Tuning a nanobody against a bacterial response regulator

The target is a putative two-component response regulator from bacteria, or possibly one domain of it. The site spans helical surfaces, a short stretch of strand and neighboring loops, mixing hydrophobic and charged side chains. All structures here are computed models, and all binding outcomes are predictions from them, not measurements.

Target sequence: MPAKVLIVDDEANIVISLEFLMQQAGYEVAIARNGEEALEQIENFRPDLILLDVMLPGVNGFDILQRVRQHASLHELPVIMLTAKGREVEVTKGLALGANAYITKPFSTRNLLEEVRRQLDACRQMDADKKHETLTD

Starting nanobody: QVQLVESGGGLVQPGRSLRLSCAASGYTFSRGNTAWYRQAPGKQRELVASILLNGQTVYADSVKGRFTISRDNGKNTVYLQMNSLKPEDTAVYYCNVQARNYWGQGTQVTVSS

Modelled complex:
Amino acid sequence: MPAKVLIVDDEANIVISLEFLMQQAGYEVAIARNGEEALEQIENFRPDLILLDVMLPGVNGFDILQRVRQHASLHELPVIMLTAKGREVEVTKGLALGANAYITKPFSTRNLLEEVRRQLDACRQMDADKKHETLTD
Amino acid sequence: QVQLVESGGGLVQPGRSLRLSCAASGYTFSRGNTAWYRQAPGKQRELVASILLNGQTVYADSVKGRFTISRDNGKNTVYLQMNSLKPEDTAVYYCNVQARNYWGQGTQVTVSS
Repeated sequence: MPAKVLIVDDEANIVISLEFLMQQAGYEVAIARNGEEALEQIENFRPDLILLDVMLPGVNGFDILQRVRQHASLHELPVIMLTAKGREVEVTKGLALGANAYITKPFSTRNLLEEVRRQLDACRQMDADKKHETLTD
Repeated sequence: QVQLVESGGGLVQPGRSLRLSCAASGYTFSRGNTAWYRQAPGKQRELVASILLNGQTVYADSVKGRFTISRDNGKNTVYLQMNSLKPEDTAVYYCNVQARNYWGQGTQVTVSS
């Protein structure tokens, strides 16, 4: 089963590029262009990873991140922030709210693909580690 | 059961150094992001430094160039090297596993003449 990636960004050119790269890498993709769509897609699409632009109209990306981290069953869902260059305060804030990584726009194709793979692999490794810890107790 | 234990705090004079350690049991630091936070009296807890899964480090502006976060996977320990300490660095320092919301009990750092 291919991993599911949710892209949350309202910039059409960014969304087109991200969707292409994720699909080319073999991921199933859904798009949300605002915070309300993102919350709906989290429930309906059930992504394995979120690429999240923190500067969204309406409900901003930090609110979405905080909502995910406070969720009883979704608090470990990988979230990679998409940030603009020169936004170090936003990076620090997002990490403090529990984002797993960040990527600066414009992004390297290689860096983006490597980070998505890394985060998905870490989730699988963490699940295996939890099983091992349970069995050894 | 995950347990995080901070150590290395103390009373030091301005300009001196301390090294904080965070040891984990029930959790492997190389599997996720780990961070140091601090809380001064009457202030909100704030992020000081984070070491990400990919090895990148992120620092608050107030400590950049003076503090260094590192991870020793062999000892399953995360460190905060704090150089050129200032009275403004006085706080309780906490180790945190970010996505899992695990916290240590904290270690006091006091920088005073």

Residues are numbered sequentially along each chain, not by an antibody scheme. Each round makes mutations in the incumbent, the best nanobody so far, and is judged against it.

How, do asparagine in place of Gly26 and arginine in place of Val58 change binding? They leave predicted binding about as is. Asn26, in CDR1, finds no steady partner. In CDR2, Val58 rests on target Leu95, while arginine also reaches the target's Val91, forms a salt bridge with Glu88 and hydrogen bonds to Thr92 and Tyr102. These extra contacts bring no clear benefit, and the starting design stays.

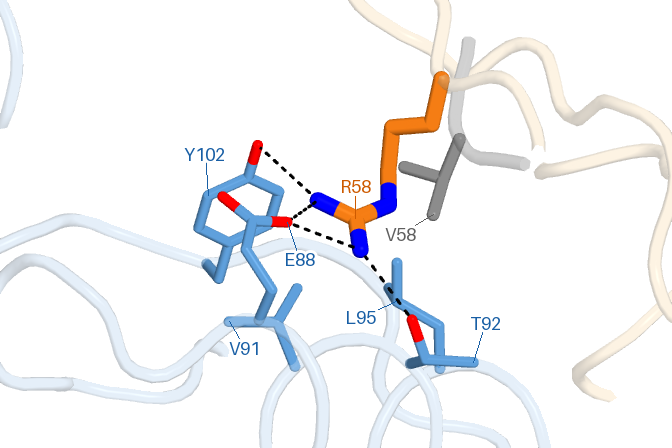
Arginine (orange) in place of Val58 (gray), with target Glu88, Val91, Thr92, Leu95 and Tyr102 in blue. Throughout, dashed lines are the polar contacts of just the one model drawn; the discussion ignores those that don't recur across predictions.

Does binding survive tyrosine in place of Arg31 intact? Yes, it is predicted to stay about the same. In CDR1, Arg31 lies against target Gln125 and forms a salt bridge with Asp129. Tyrosine touches both, adds target Met126 and hydrogen bonds to Asp129. Broader packing may offset the lost charge pair, but the incumbent is unchanged.

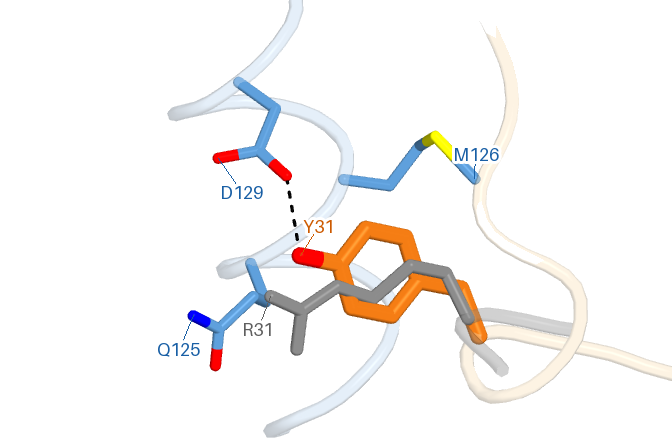
Tyrosine in place of Arg31, beside target Gln125, Met126 and Asp129.

Gain, loss or no change from phenylalanine in place of Leu52? A large predicted loss. Leu52, in CDR2, sits against a hydrophobic patch formed by target Leu95 and Tyr102. The variant cannot be placed reliably on the target, so its contacts are unknown. The patch may suit leucine's shape better than a rigid ring, and leucine stays.

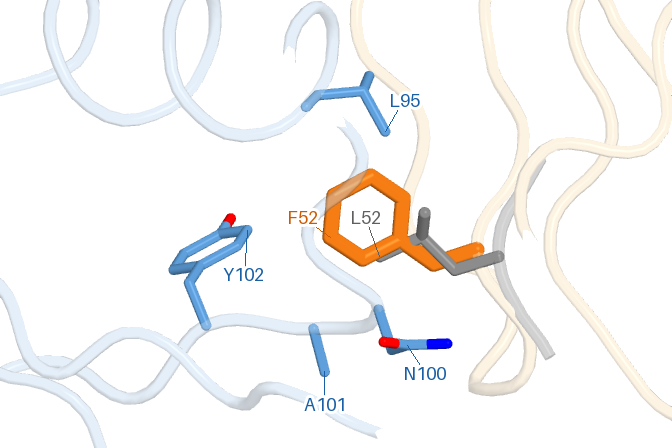
Phenylalanine in place of Leu52, near target Leu95, Asn100, Ala101 and Tyr102.

What do isoleucine in place of Leu53 and leucine in place of Arg100 do to binding? They erode it in the model and are dropped. Isoleucine preserves the contact of Leu53 with target Arg118. In CDR3, Leu100 still touches target Met126 but lacks arginine's salt bridge to Glu76. That could explain the decline, though neither mutation is tested alone.

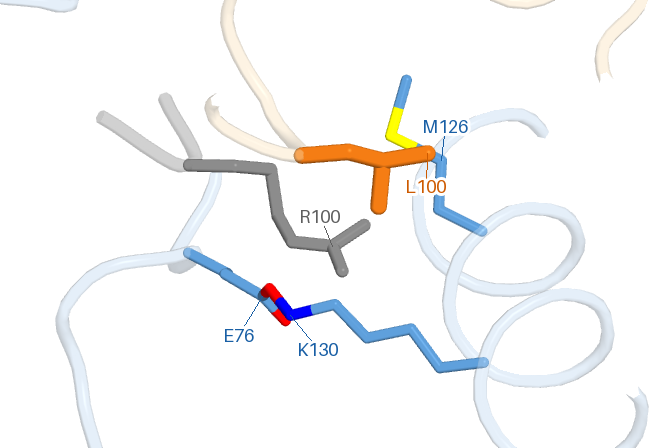
Leucine in place of Arg100, with target Glu76, Met126 and Lys130.

Does binding withstand valine in place of Leu52 together with tyrosine in place of Arg100? No, it is predicted to weaken sharply. The incumbent uses Leu52 against target Leu95 and Tyr102, and Arg100 against target Glu76 and Met126. The variant yields no trustworthy complex, so valine's shorter reach and tyrosine's lack of charge are only possible causes. Neither is kept.

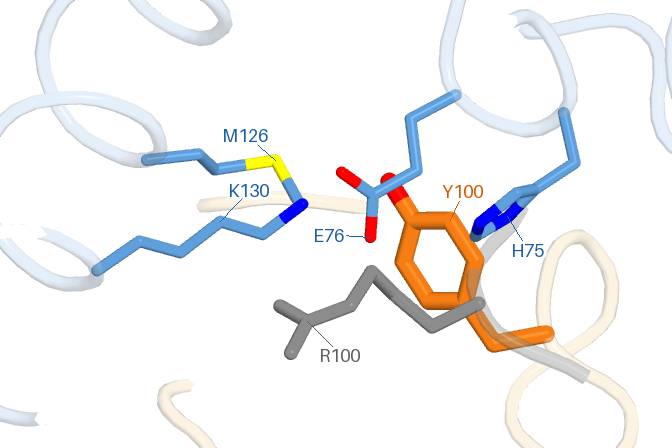
Tyrosine in place of Arg100, near target His75, Glu76, Met126 and Lys130.

Is aspartate in place of Asn33 a gain, a loss or neither? A large computed loss. Asn33, in CDR1, nestles against target Asn100 and hydrogen bonds to its backbone. Aspartate is nearly the same shape, but its charged side chain cannot donate a hydrogen bond. The variant's placement is uncertain, yet the result suggests that a neutral amide matters here, and Asn33 remains.

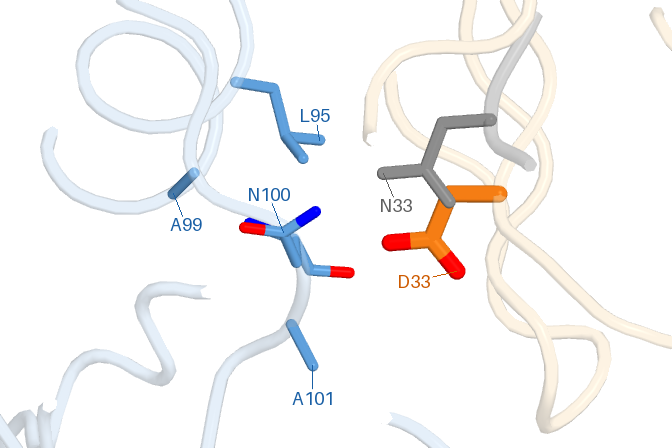
Aspartate in place of Asn33, with target Leu95, Ala99, Asn100 and Ala101.

How does binding respond to phenylalanine in place of Val58 and glycine in place of Ala99? Predicted binding falls steeply, and both are discarded. Phe58 adds target Val91 to valine's contact with Leu95, but the binder's Leu52 loses touch with target Tyr102. Gly99, like alanine, only grazes the region around target Glu76. The ring may disturb nearby packing, or glycine may loosen CDR3.

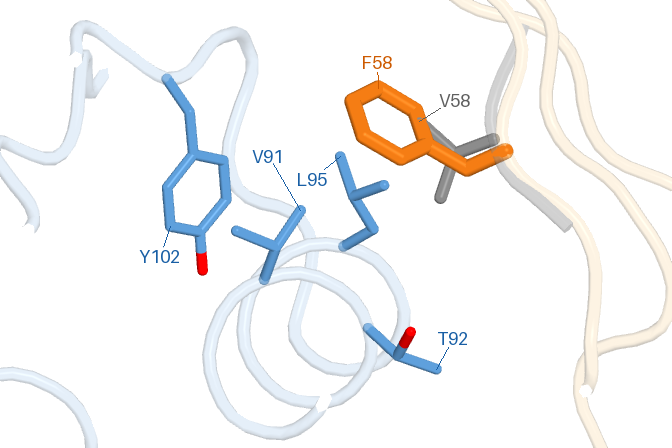
Phenylalanine in place of Val58, beside target Val91, Thr92, Leu95 and Tyr102.

Does binding hold up with leucine in place of Asn54? No, it is expected to be much weaker. Asn54, in CDR2, hydrogen bonds to target Glu115 and leans on Arg118. No dependable arrangement emerges for the variant. Leucine cannot make that hydrogen bond and is probably a poor neighbor for these charged residues, so asparagine stays.

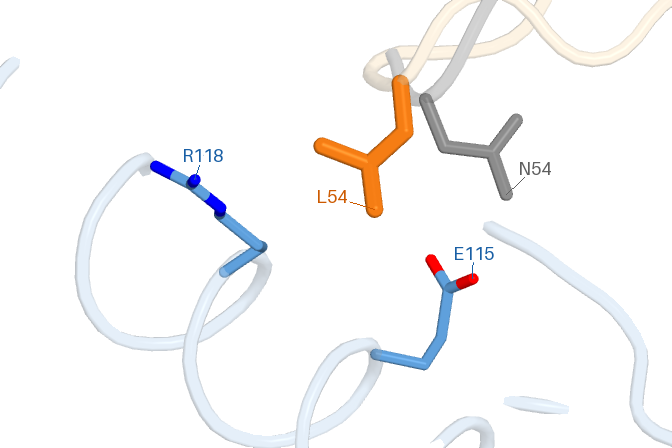
Leucine in place of Asn54, with target Glu115 and Arg118.

Gain, loss or no change from lysine in place of Arg31? A predicted gain, and Lys31 joins the incumbent. Lysine keeps the salt bridge to target Asp129 while giving up the contact with Gln125. Elsewhere, binder Val58 now meets target Tyr102, and binder Arg100 loses its salt bridge to target Glu76. These mixed changes do not clearly explain the improvement.

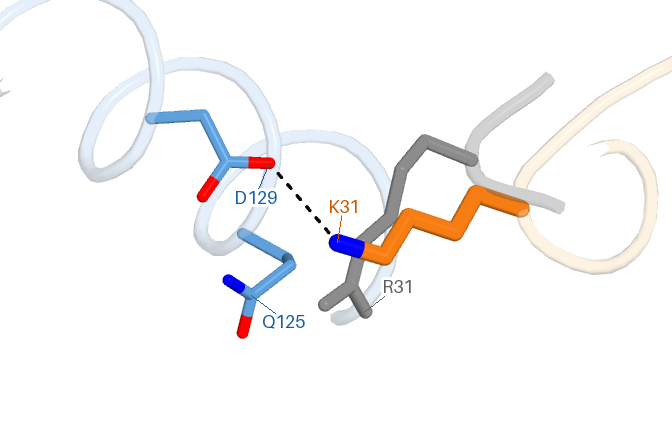
Lysine in place of Arg31, near target Gln125 and Asp129.

What happens to binding with lysine in place of Leu52 and leucine in place of Asn54? It drops heavily in the prediction, and the incumbent stands. The new contacts cannot be read with confidence. Lysine would bring a charge to the hydrophobic patch at target Leu95 and Tyr102, while Leu54, already harmful alone, forfeits the hydrogen bond to target Glu115.

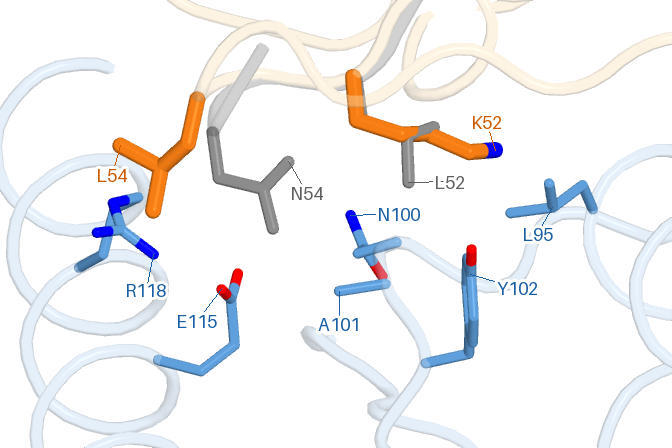
Lysine in place of Leu52 and leucine in place of Asn54, laid onto the earlier design's pose, with target Leu95, Tyr102, Glu115 and Arg118.

Does binding survive threonine in place of Lys31 and tryptophan in place of Asn54? No, modeled binding is far weaker, and neither is adopted. The variant has no convincing fit to inspect. Threonine cannot reproduce lysine's salt bridge to target Asp129, and tryptophan may be too bulky for asparagine's spot by target Glu115 and Arg118. Either could be responsible.

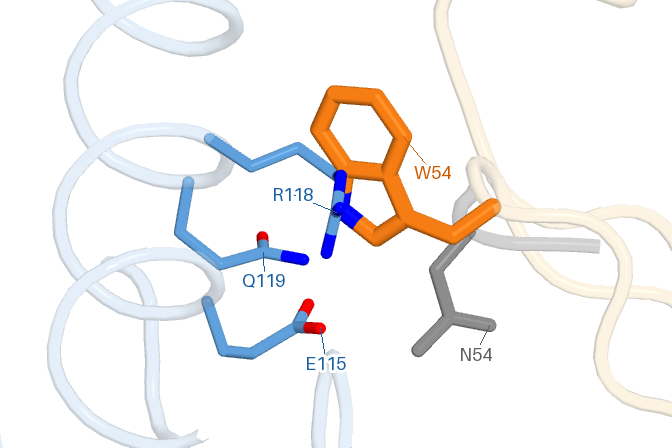
Tryptophan in place of Asn54, overlaid on the earlier design's pose, near target Glu115, Arg118 and Gln119.

Do arginine in place of Tyr27 and tyrosine in place of Lys31 bring a gain, a loss or no change? A predicted gain, and both are carried forward. Tyr27 has no steady partner, whereas Arg27 lies against target Gln125 and forms a salt bridge with Asp129. Tyr31 trades lysine's salt bridge for a hydrogen bond to that aspartate and packs against it and target Met126. Binder Arg100 regains its bridge to target Glu76, though it also meets the like-charged Lys130. Since Tyr31 alone merely matches the starting design, Arg27 probably helps by supplying the charge while tyrosine supplies packing.

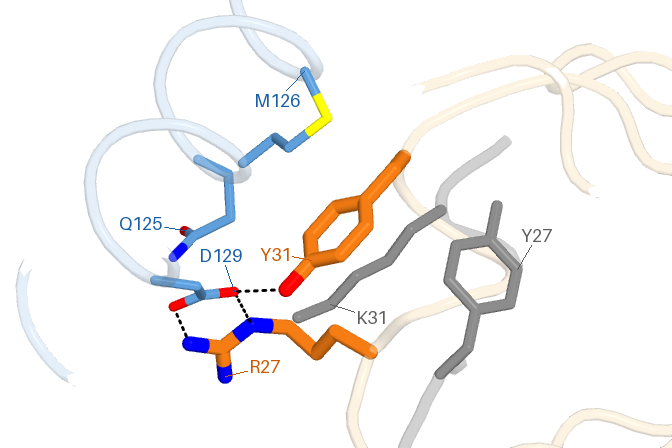
Arginine in place of Tyr27 and tyrosine in place of Lys31, with target Gln125, Met126 and Asp129.

How do tyrosine in place of Arg27 and serine in place of Tyr31 change binding? They erode it severely in the model. Tyr27 again makes no lasting contact, and the small Ser31 only brushes target Ala122. Neither position now holds target Gln125, Met126 or Asp129, which plausibly accounts for the loss. The incumbent keeps Arg27 and Tyr31.

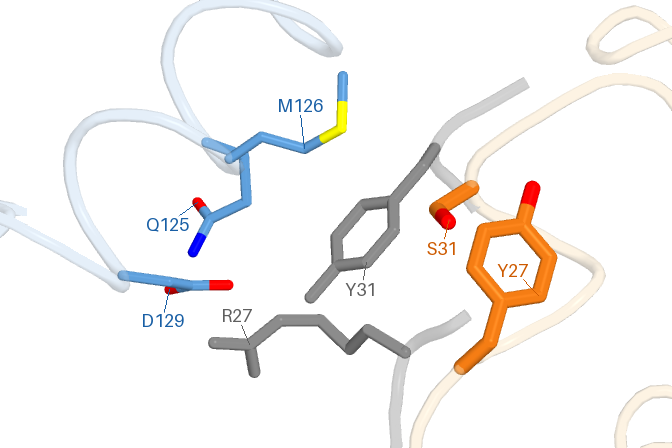
Tyrosine in place of Arg27 and serine in place of Tyr31, with target Gln125, Met126 and Asp129.

Is binding intact with lysine in place of Arg27 and arginine in place of Leu53? No, it is predicted to weaken greatly, so both are set aside. Lys27 retains the salt bridge to target Asp129 but loses Gln125. Arg53 packs against target Arg118 as leucine does and adds a hydrogen bond to its backbone, but brings like charges together. Binder Arg100 also parts from target Lys130. Repulsion at position 53 is a reasonable suspect, though not isolated here.

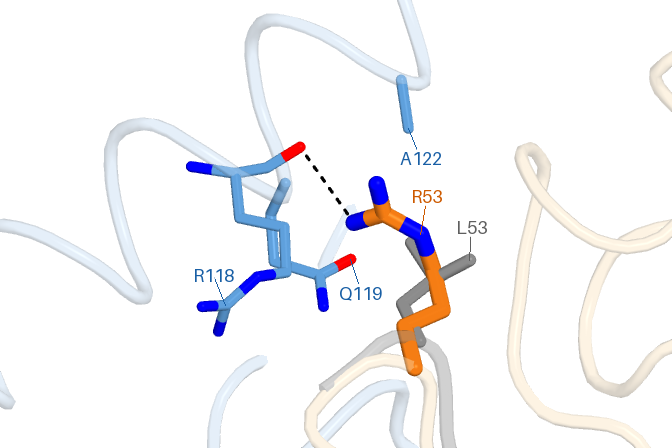
Arginine in place of Leu53, beside target Arg118, Gln119 and Ala122.

Gain, loss or no change from leucine in place of Asn33 and alanine in place of Leu52? A large predicted loss, leaving the incumbent as it is. Leu33 only skims the target, without asparagine's hydrogen bonds to the backbone of target Ala99 and Asn100. Ala52 falls short of target Leu95 and Tyr102. Salt bridges from binder Lys64 and Arg100 to target Glu88 and Glu76, respectively, also vanish, suggesting a wider disturbance.

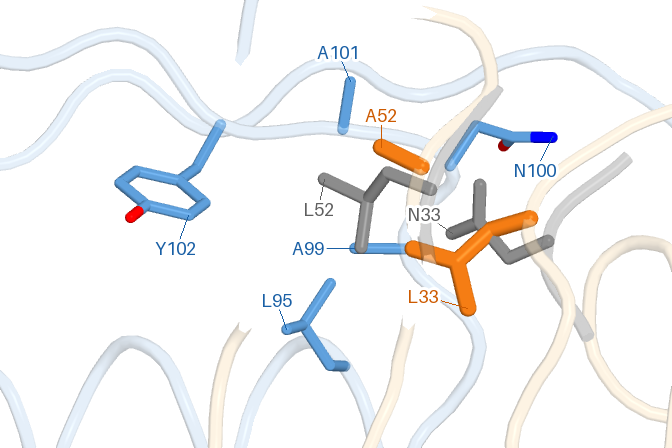
Leucine in place of Asn33 and alanine in place of Leu52, near target Leu95, Ala99, Asn100 and Tyr102.

What does lysine in place of Leu53 do to binding? It cuts predicted binding sharply, and leucine is retained. Leu53 rests on target Arg118, presumably along the hydrocarbon part of that side chain. The lysine variant cannot be positioned with any certainty, but this single mutation strengthens the inference that positive charge is unwelcome here.

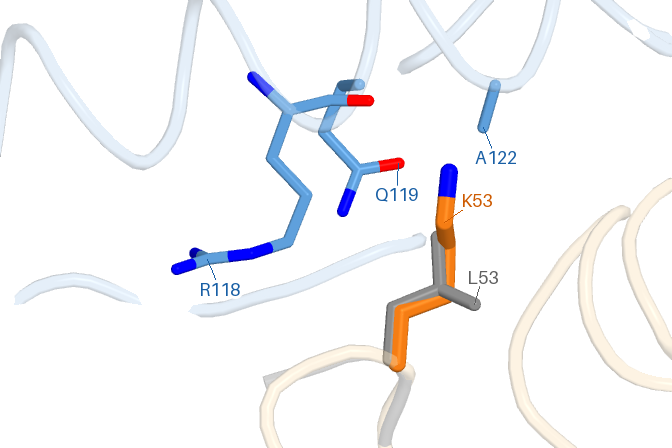
Lysine in place of Leu53, laid onto the earlier design's pose, with target Arg118, Gln119 and Ala122.

Does binding survive lysine in place of Ala99 and proline in place of Arg100 intact? Yes, it is predicted to improve, and both enter the incumbent. Lys99 keeps alanine's contact with target Met126 and adds a hydrogen bond to the backbone of Glu76. Pro100 makes only glancing contact, giving up arginine's salt bridge to target Glu76 but also its closeness to the positive Lys130. Binder Tyr31, Asn54 and Gln98 gain contacts with target Gln125, Glu115 and Asn100, respectively, while binder Lys64 loses its salt bridge. Proline may steady CDR3, but the credit belongs to the pair.

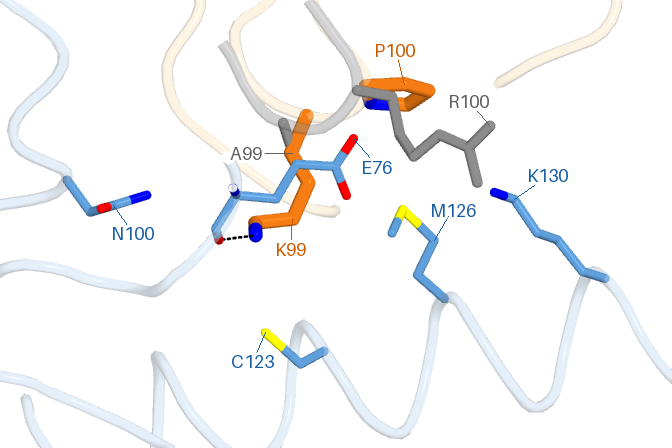
Lysine in place of Ala99 and proline in place of Arg100, with target Glu76, Asn100, Cys123, Met126 and Lys130.

Are histidine in place of Arg27 and proline in place of Tyr31 a gain, a loss or neither? A computed loss, and neither is kept. Arg27 has no steady contact in this incumbent, and histidine makes none either. Pro31 touches target Gln125 but loses tyrosine's packing on Met126 and Asp129 and the hydrogen bond to the latter, making it the likelier cause.

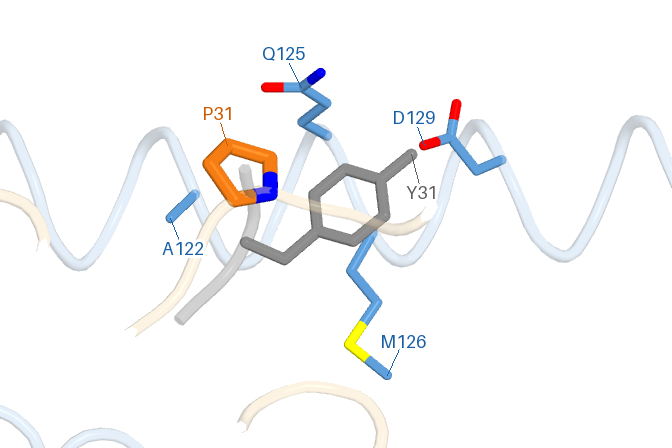
Proline in place of Tyr31, near target Ala122, Gln125, Met126 and Asp129.

The best design overall carries Arg27, Tyr31, Lys99 and Pro100. It is predicted to bind far better than the starting nanobody, and its interface is modeled with confidence.

Final nanobody: QVQLVESGGGLVQPGRSLRLSCAASGRTFSYGNTAWYRQAPGKQRELVASILLNGQTVYADSVKGRFTISRDNGKNTVYLQMNSLKPEDTAVYYCNVQKPNYWGQGTQVTVSS

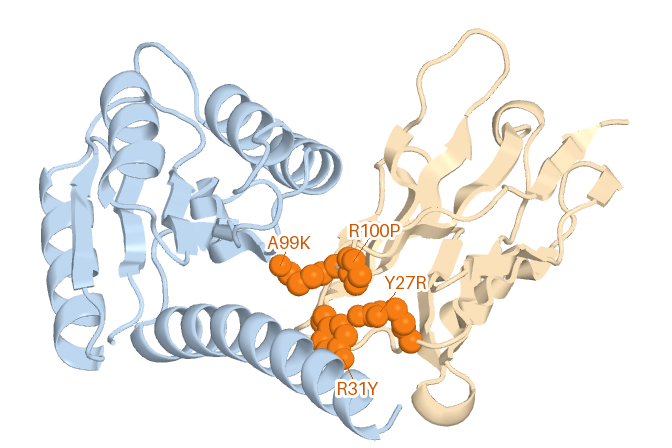
The whole final complex, with the target pale blue, the binder pale orange and the side chains that differ from the start as orange spheres.

The predictions favor a binder that covers target Leu95 and Tyr102 with moderately sized hydrophobic side chains: leucine at 52 and valine at 58, where arginine also appears tolerated. Around this patch they favor neutral amides, with binder Asn33 and Gln98 hydrogen bonding to the target loop from Gly98 to Asn100, and binder Asn54 to target Glu115. An uncharged leucine at 53 suits target Arg118.

In CDR1, they favor a hold on target Asp129, best achieved with tyrosine at 31 accompanied by arginine at 27, although that arginine's direct contact does not persist in the final model. In CDR3, they favor Lys99 paired with Pro100, the lysine reaching target Met126 and the backbone of Glu76. Allowing that some mutations appear only in pairs, the predictions argue against resizing or charging position 52, aspartate or leucine at 33, a positive charge at 53, hydrophobic replacements at 54, and side chains at 31 that let go of target Asp129.